The target is a carboxypeptidase regulatory-like domain-containing protein from a Planctomycetaceae bacterium.

Target sequence: MLTLLHFLFVFGCGIRVGEVSGTVTIHGEPAPEGLRVMFQSKDSDAETIFANTGVGGRYQLIHRSGKKGIEPGTYLVSIDFWGEGAFLPPELAKVEIPKKYRDGNSSLTCTVPSGGTVFDIAIE

Starting antibody Fv, numbered sequentially along each chain: VH: EVQLQQPGPVLVKPGASVRMSCKASGYISSISYDNWVKQSHGKSLEWIGIIDPRSGYTKYNQKFKGKATLTVDTSSSTAYMELNSLTSEDSAVYYCTRDVLPEGYPDGEDYWGQGTSVTVSS VL: DVVLTQTPLSLPVNIGDQASISCKSTKSLRRSKNFYNLDWYLQKPGQSPQLLIYLASFRASGVPDRFSGSGSGTDFTLKISRVEAEDLGVYYCFQTRSPYTFGSGTKLEIK

In silico complex, binder last:
Amino acid sequence: MLTLLHFLFVFGCGIRVGEVSGTVTIHGEPAPEGLRVMFQSKDSDAETIFANTGVGGRYQLIHRSGKKGIEPGTYLVSIDFWGEGAFLPPELAKVEIPKKYRDGNSSLTCTVPSGGTVFDIAIE
Amino acid sequence: EVQLQQPGPVLVKPGASVRMSCKASGYISSISYDNWVKQSHGKSLEWIGIIDPRSGYTKYNQKFKGKATLTVDTSSSTAYMELNSLTSEDSAVYYCTRDVLPEGYPDGEDYWGQGTSVTVSS
Amino acid sequence: DVVLTQTPLSLPVNIGDQASISCKSTKSLRRSKNFYNLDWYLQKPGQSPQLLIYLASFRASGVPDRFSGSGSGTDFTLKISRVEAEDLGVYYCFQTRSPYTFGSGTKLEIK
């Protein structure tokens, strides 16, 4: 059984992930749906993963392989918005995110263990 | 299961208008956007416009402003597109498509209708 | 308007081959430091288009990992590591920097 598991580990070797979820709030209120959260790996693999907020400002990360979560490690966390030219309904167009939370400026850090974590983001 | 139902083929005369529907079934709980796409025979896809079904807010490709009008009926989960002043250049398959933004990995799921074939012929 | 130029227009392959499709944009599609407004669609014969890749490199739900997207700025590539029969059809790149536009298409077909 253990030997078979070792062979399955070799043949079915997918990316090991820790599940990450959380809630984004803006001034204590849930963020609107469609606000984009980004996790950029600080490790040498240079992987970036993102998710949109859903109902109640909730988000969860999905690895590029389709697995729920991201590789364990340390990540720089930022908020991104659809950028120039994107369709923005009025409720999203009104959202202002301070530069210190945006892609390229953020100092938020999340360490993801193999067992996963919850990482809430409070925008003030 | 999410499905987008579009009507079957229509034949119309030049100068007329056509209004086609796109009825969604199977979900309501997520923010979503309806897009409309034109595909002329043997040609690439052209984006017509987008509508937020909750607010009715729209944005159009400039090429289709004045040609296409997008609306929604939220009570029936149905989006509509009207094409006016039809010419032979409007003969095409018209798709509706919906981007669903669920919690988590939202841009990874979209749904397409089977398309409505419009033929403009005298 | 942003013009997307795909190459090749026709790509004959054998089952099991690698395939690579290029999409070049007349404008940068950079949304932010790390994101690009470029999607890939597959339209199989007689079917509606289906999303494969979004934001240049993220696979849509249920898309096999033999599909990968890459690129930045104005130059983007879709790769299929091992072509299967179900992969045959026309591939379109699509940019979401308004007004949205599709590429001209690349037909992946059996030699």
């Amino acid at each position: 059984m253990l030997t078979l598991l070792h062979f399955l580990f070799v043949f079915g070797c997918g990316i090991r992930v820790g599940e990450v979820s959380g809630t984004v709030t803006i001034h204590g209120e849930p963020a609107p749906e469609g606000l984009r959260v980004m996790f950029q790996s600080k490790d040498s693999d240079a992987e970036t993963i993102f998710a949109n907020t859903g109902v109640g400002g909730r988000y969860q990360l999905i690895h590029r392989s389709g697995k729920k979560g991201i590789e364990p490690g340390t990540y720089l966390v930022s908020i991104d918005f659809w950028g120039e030219g994107a369709f923005l309904p009025p409720e999203l167009a009104k959202v202002e995110i301070p530069k210190k939370y945006r892609d390229g400026n953020s100092s938020l850090t999340c360490t993801v263990p193999s067992g996963g974590t919850v990482f809430d983001i409070a925008i003030e | 299961e999410v499905q987008l139902q579009q009507p079957g083929p229509v034949l119309v005369k030049p100068g007329a208008s056509v209004r086609m529907s796109c009825k969604a079934s199977g979900y309501i709980s997520s923010i979503s956007y309806d897009n409309w796409v034109k595909q002329s025979h043997g040609k690439s896809l052209e984006w017509i416009g987008i509508i937020d079904p909750r607010s009715g807010y729209t944005k159009y490709n400039q090429k289709f402003k004045g040609k296409a009008t997008l609306t929604v009926d939220t009570s029936s989960s149905t989006a509509y597109m009207e094409l006016n002043s039809l010419t032979s250049e409007d003969s095409a398959v018209y798709y509706c498509t919906r981007d669903v933004l669920p919690e988590g990995y939202p841009d990874g799921e979209d749904y397409w209708g089977q398309g409505t074939s419009v033929t403009v012929s005298s | 308007d942003v013009v997307l130029t795909q190459t090749p227009l026709s790509l004959p392959v054998n089952i099991g081959d690698q395939a690579s499709i290029s999409c070049k944009s007349t404008k940068s599609l950079r949304r932010s430091k790390n994101f690009y407004n470029l999607d890939w669609y597959l339209q199989k014969p007689g079917q509606s288009p289906q999303l494969l890749i979004y934001l240049a490199s993220f696979r849509a739900s249920g898309v096999p990992d033999r599909f990968s997207g890459s690129g930045s700025g104005t130059d983007f590539t879709l790769k299929i590591s091992r072509v299967e029969a179900e992969d045959l059809g026309v591939y379109y790149c699509f940019q979401t920097r308004s007004p949205y536009t599709f590429g001209s298409g690349t037909k992946l077909e059996i030699k």

Every structure and effect described here is a computed prediction, not a measurement.

The first variant swaps VH isoleucine 50 to lysine, VL serine 32 to histidine, VL leucine 55 to glutamate and VL arginine 97 to tyrosine. In that order, the old residues pack on the target's Phe87, graze Asp80 and Asp103, pack on Phe50, and form a salt bridge with Glu84 (residues without a VH or VL label are the target's). Built from the starting design, this variant is predicted to be much the weaker binder, so the start remains the incumbent, the best design so far. No reliable pose emerges. Placing charges against aromatic rings may be costly, but no swap is tested alone.

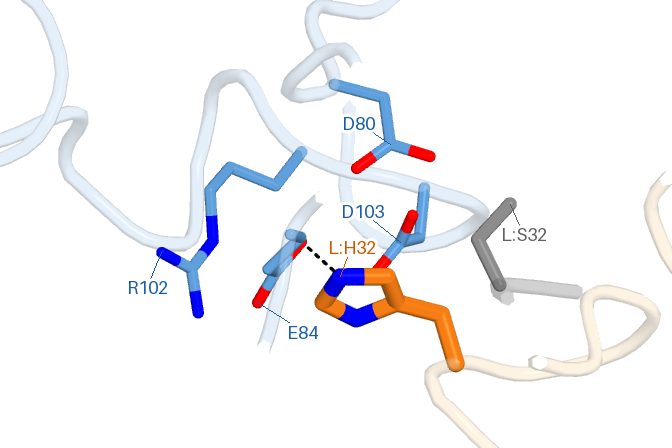
VL serine 32 to histidine near Asp80, Glu84 and Asp103, with the old side chain gray, the new one orange and target residues blue. These views use one predicted model apiece and draw its polar contacts as dashes; the text follows the consensus of the predictions, so the two can differ.

Next come VH tyrosine 105 to asparagine and VL threonine 96 to isoleucine. The tyrosine rests on Ile62, and the threonine brushes Gly85 and Ala86. After these swaps, predicted affinity is about the same, and the incumbent stays. VH Asn105 still packs on Ile62, suggesting that a ring is unnecessary here, while VL Ile96 makes no lasting contact.

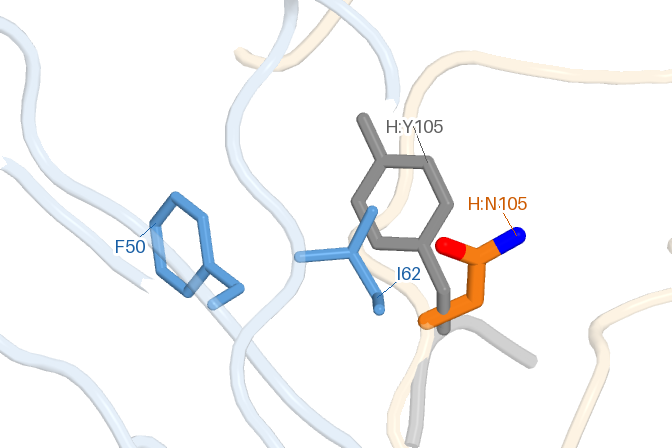
VH tyrosine 105 to asparagine beside Phe50 and Ile62.

Another variant combines VH serine 30 to tyrosine, VH tyrosine 105 to glutamate, VH proline 106 to phenylalanine and VL phenylalanine 58 to tryptophan. The serine skims Glu33, the tyrosine meets Ile62, the proline has no steady partner, and the phenylalanine lies against Phe50 and Arg64. In the prediction, it performs worse than the incumbent and is dropped. The added rings may crowd the interface, though without a dependable pose this is a guess.

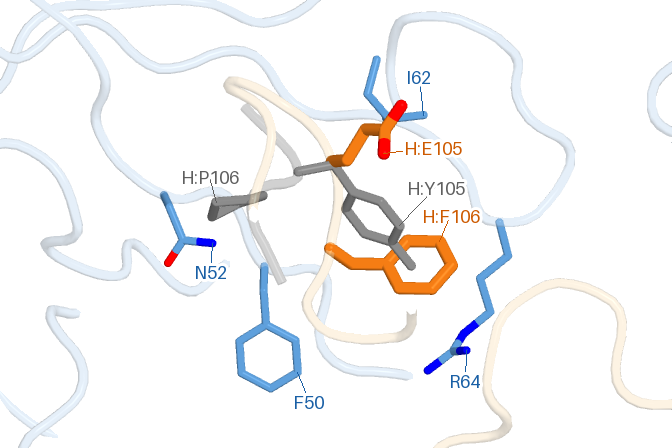
VH tyrosine 105 to glutamate and proline 106 to phenylalanine near Phe50, Asn52 and Ile62.

VH tyrosine 57 to glutamate replaces a CDR-H2 ring lying against Phe87, Pro89 and Pro90. This variant is predicted to bind far more weakly and is discarded. Its pose is uncertain, but a flexible, charged side chain probably cannot replace the broad face that tyrosine offers these nonpolar rings.

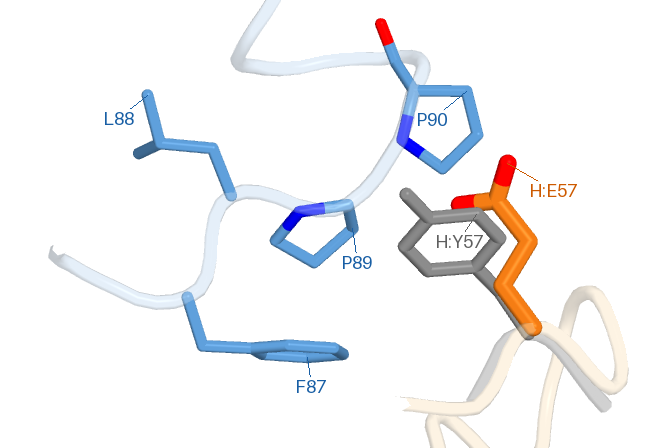
VH tyrosine 57 to glutamate beside Phe87, Pro89 and Pro90.

The next swaps are VH glutamate 103 to histidine, VH glycine 104 to tyrosine, VL lysine 33 to tyrosine and VL phenylalanine 35 to serine. The glutamate packs on Gly54, Arg58 and Tyr59 and pairs with the arginine's charge, while the glycine skirts Ala51, Asn52 and Gln60. The lysine's backbone hydrogen-bonds to Asp103, and the phenylalanine covers Met38 and Phe50. Afterward, computed affinity is far lower, and the incumbent holds. With no trustworthy pose, the loss cannot be traced to one swap.

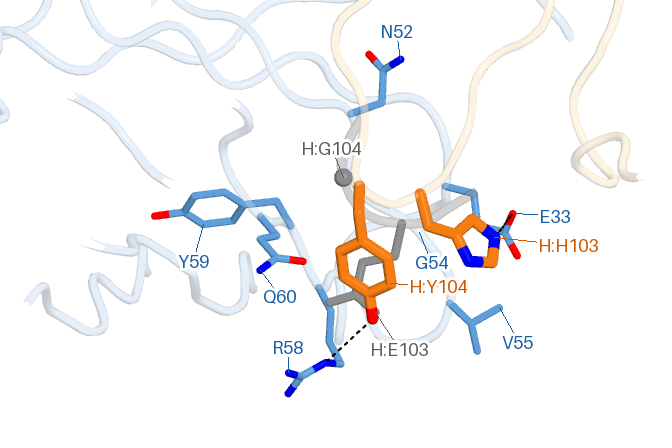
VH glutamate 103 to histidine and glycine 104 to tyrosine near Asn52, Arg58, Tyr59 and Gln60.

VH tyrosine 33 to arginine alters a CDR-H1 residue that packs on Phe87 and Pro89. The variant is modelled as on par with the incumbent and is not kept. The arginine lies against Trp82, which VH Ile31 and VH Asp99 now also reach. These gains may offset the lost packing on Phe87 and Pro89.

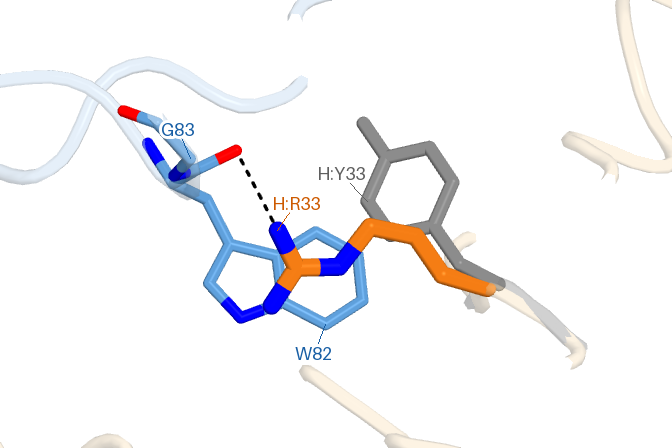
VH tyrosine 33 to arginine beside Trp82 and Gly83.

VH glycine 104 to tyrosine returns, paired with VL asparagine 37 to phenylalanine. The glycine lightly touches Ala51, Asn52 and Gln60, and the asparagine grazes Glu84. This variant is the weaker predicted binder and is set aside, with no reliable pose. Both variants carrying VH Tyr104 lose ground, hinting that space is tight there, although neither isolates it.

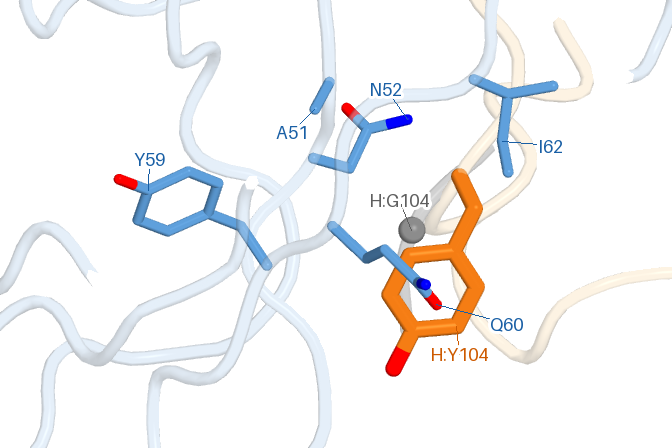
VH glycine 104 to tyrosine near Ala51, Asn52 and Gln60.

VH serine 30 to asparagine and VH tyrosine 105 to lysine change residues that skim Glu33 and pack on Ile62, respectively. After the swaps, expected affinity is essentially unchanged, and the incumbent stays. The asparagine still skims Glu33, and the lysine only brushes Phe50 and Ile62. The salt bridge from VH Glu103 to Arg58 also disappears, so neither it nor close packing on Ile62 seems essential.

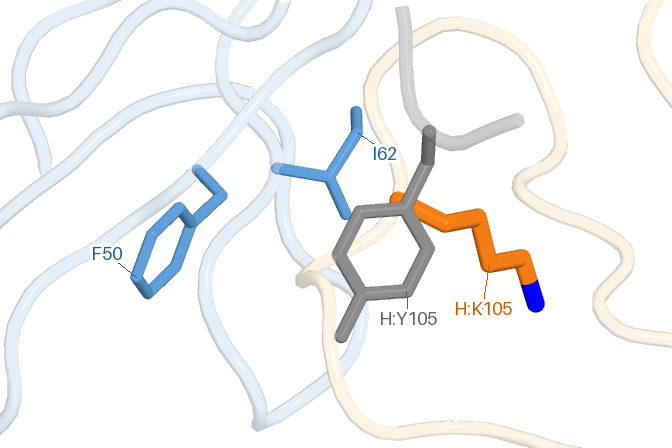
VH tyrosine 105 to lysine beside Phe50 and Ile62.

The following variant pairs VH proline 106 to glycine with VL asparagine 34 to arginine. The proline has no regular contact, and the asparagine, in CDR-L1, just reaches Gln40 and Asp103. It is predicted to outperform the incumbent, and both swaps carry forward. VL Arg34 packs on Asp103, forms a salt bridge with it and hydrogen-bonds to it through the backbone, while VH Gly106 grazes Phe50. Charge pairing is a plausible cause, though the glycine's flexibility may contribute.

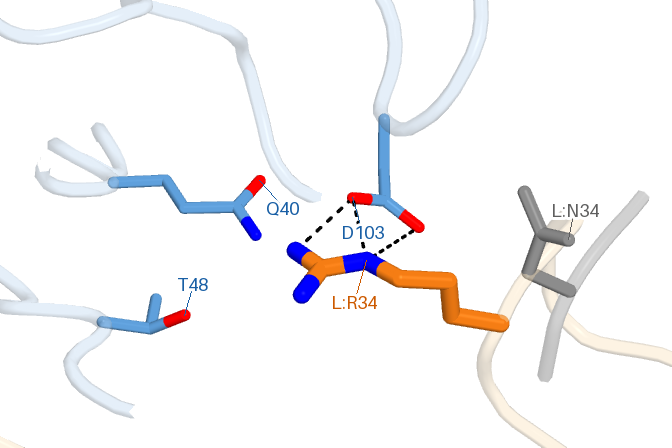
VL asparagine 34 to arginine near Gln40, Thr48 and Asp103.

VH aspartate 99 to isoleucine changes a CDR-H3 residue with no steady target contact. Built from the new incumbent, this variant is the stronger predicted binder and takes its place. The isoleucine packs on Trp82, joined by VH Tyr33 and VH Leu101. A nonpolar cluster around the tryptophan probably explains the gain, which comes despite VL Arg97 losing its salt bridge with Glu84.

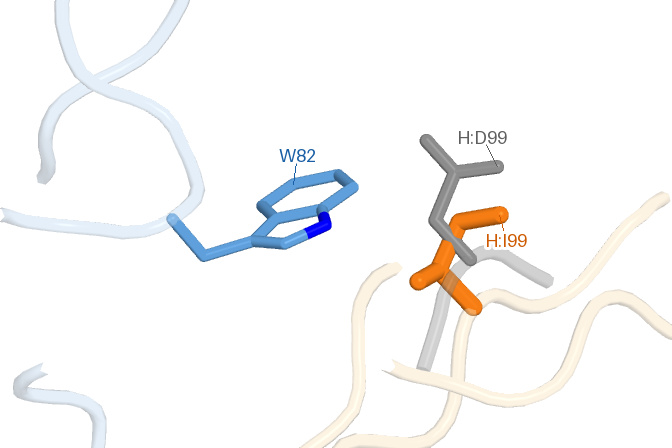
VH aspartate 99 to isoleucine beside Trp82.

Next are VH isoleucine 31 to arginine, VH proline 53 to methionine and VL phenylalanine 35 to leucine. The isoleucine rests on Glu33, the proline has no stable partner, and the phenylalanine contacts Met38, Phe50 and Asp103. After these swaps, predicted affinity is higher, and all are kept. VH Arg31 forms a salt bridge with Glu91 and packs on Leu92, VL Leu35 retains Met38 and Phe50, and VH Met53 makes no lasting contact. The new charge pair may help, but its share is unknown.

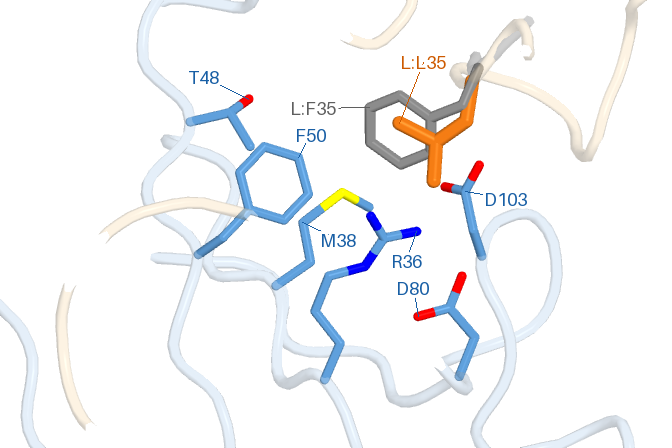
VL phenylalanine 35 to leucine near Met38, Phe50 and Asp103.

VL lysine 33 to glutamate reverses the charge of a residue that packs on Asp103 and Gly104 and hydrogen-bonds to Asp103 through its backbone. In the model, the variant performs far worse than the incumbent and is dropped. The glutamate keeps only Gly104, and the salt bridges from VH Arg31 to Glu91 and VH Asp107 to Arg36 vanish. Repulsion from Asp103 likely displaces the loop and unsettles the wider interface.

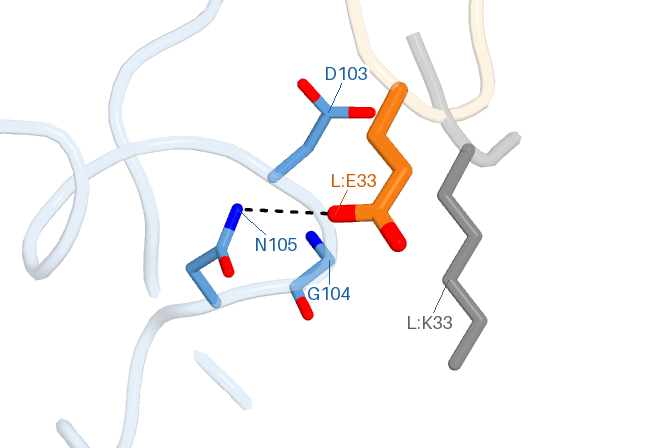
VL lysine 33 to glutamate beside Asp103 and Gly104.

Another variant carries VH proline 102 to valine, VH aspartate 107 to serine, VL leucine 35 to phenylalanine and VL serine 61 to asparagine. The old residues respectively graze Asn52, pair with Arg36, pack on Met38 and Phe50, and brush Arg64. It is expected to bind more weakly, so the incumbent stands. The backbones of VH Val102 and VH Ser107 hydrogen-bond to Asn52 and Trp82, VL Phe35 regains Asp103, and VL Asn61 remains peripheral. However, the Arg36 salt bridge is gone, as are the backbone bonds from VL Lys33 and VL Arg34 to Asp103. These losses may outweigh the gains.

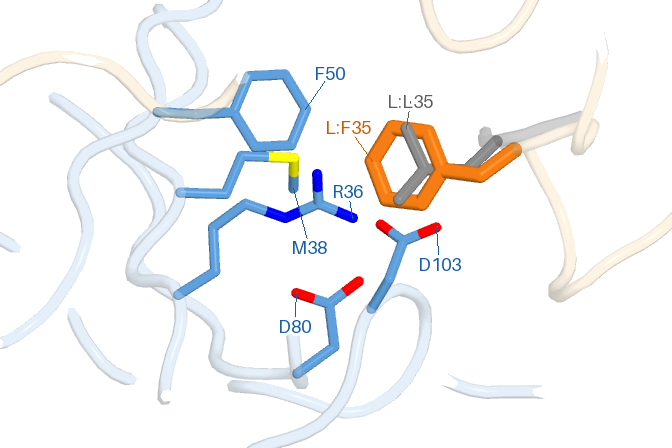
VL leucine 35 to phenylalanine near Met38, Phe50 and Asp103.

VH tyrosine 57 to phenylalanine comes with VH glycine 106 to aspartate and VH glycine 108 to asparagine. The tyrosine covers Phe87, Pro89 and Pro90. Both glycines graze Asn52, and VH Gly106 also brushes Phe50 and Ala51. After the swaps, computed affinity is far lower, and none is kept. VH Phe57 misses Pro89, VH Asp106 presses on Phe50, VH Asn108 has no steady contact, and VH Arg31 loses its bridge to Glu91. A carboxylate against an aromatic ring could be costly, as could losing the tyrosine's hydroxyl or the glycines' flexibility.

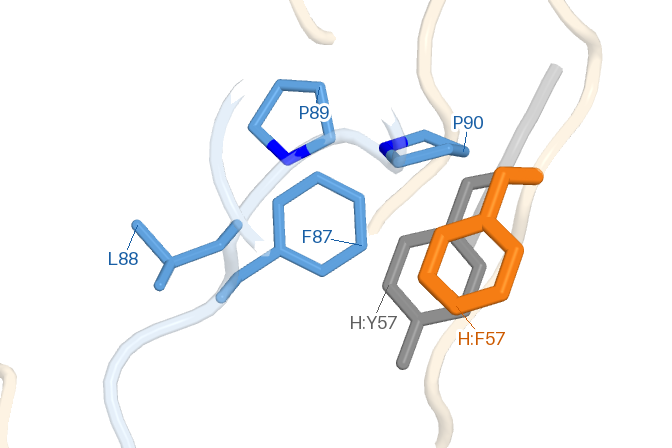
VH tyrosine 57 to phenylalanine beside Phe87, Pro89 and Pro90.

The next variant swaps VH arginine 54 to lysine, VH proline 102 to glutamate, VH tyrosine 105 to glycine and VL serine 98 to glycine. The old residues respectively form a salt bridge with Glu33, skim Asn52, pack on Ile62 and rest on Ala86. It is predicted to perform better than the incumbent and replaces it. VH Lys54 bridges both Glu33 and Glu91, VH Glu102 still skims Asn52, VH Gly105 leaves Ile62, and VL Gly98 only grazes Ala86. The added salt bridge is an attractive explanation, but the swaps are not separated.

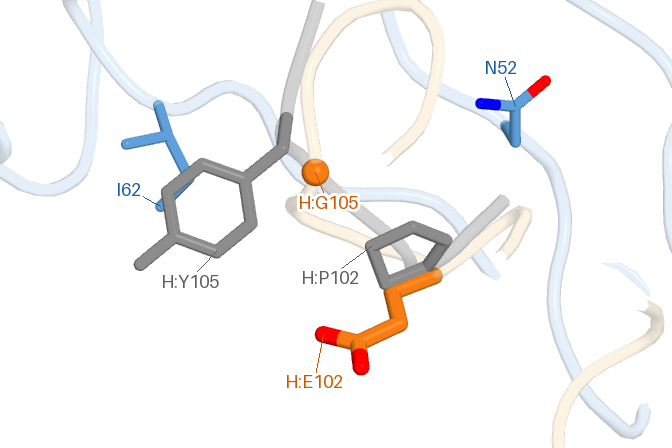
VH tyrosine 105 to glycine and proline 102 to glutamate near Asn52 and Ile62.

This variant is the best overall, with a confidently modelled interface and predicted binding far stronger than the start. It carries VH Arg31, Met53, Lys54, Ile99, Glu102, Gly105 and Gly106, and VL Arg34, Leu35 and Gly98.

Final sequence: VH: EVQLQQPGPVLVKPGASVRMSCKASGYISSRSYDNWVKQSHGKSLEWIGIIDMKSGYTKYNQKFKGKATLTVDTSSSTAYMELNSLTSEDSAVYYCTRIVLEEGGGDGEDYWGQGTSVTVSS VL: DVVLTQTPLSLPVNIGDQASISCKSTKSLRRSKRLYNLDWYLQKPGQSPQLLIYLASFRASGVPDRFSGSGSGTDFTLKISRVEAEDLGVYYCFQTRGPYTFGSGTKLEIK

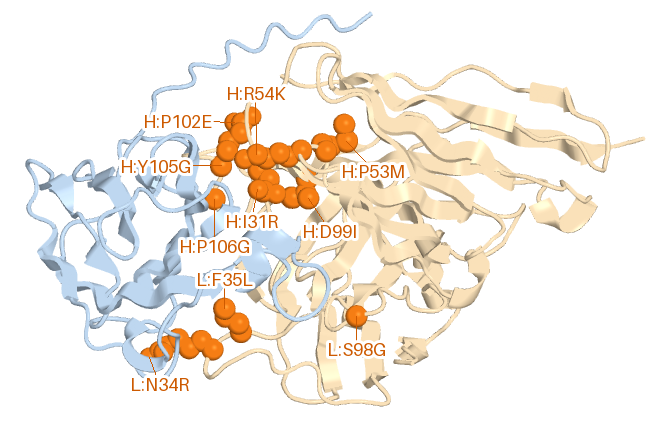
The final complex, with the target pale blue, the binder pale orange and side chains that differ from the start as orange spheres.

For this target, the predictions favor nonpolar packing flanked by matched charges. The loop from Trp82 to Pro90 takes a hydrophobic residue at VH 99, supported by VH Tyr33, VH Ile50 and VH Leu101, and tyrosine at VH 57. Met38 and Phe50 suit a nonpolar residue at VL 35, with VL Leu55 and VL Phe58 also covering Phe50. Asp103 favors positive side chains at VL 33 and VL 34, Glu33 and Glu91 pair with basic residues at VH 31 and VH 54, and Arg36 pairs with VH Asp107. VH 105 needs no ring.

The clearest things to avoid are glutamate at VH 57 or VL 33, each sharply unfavorable on its own in the predictions. More tentatively, since these swaps come only in combination, they disfavor bulk at VH 104, phenylalanine or aspartate at VH 106, and charges at VH 50 or VL 55.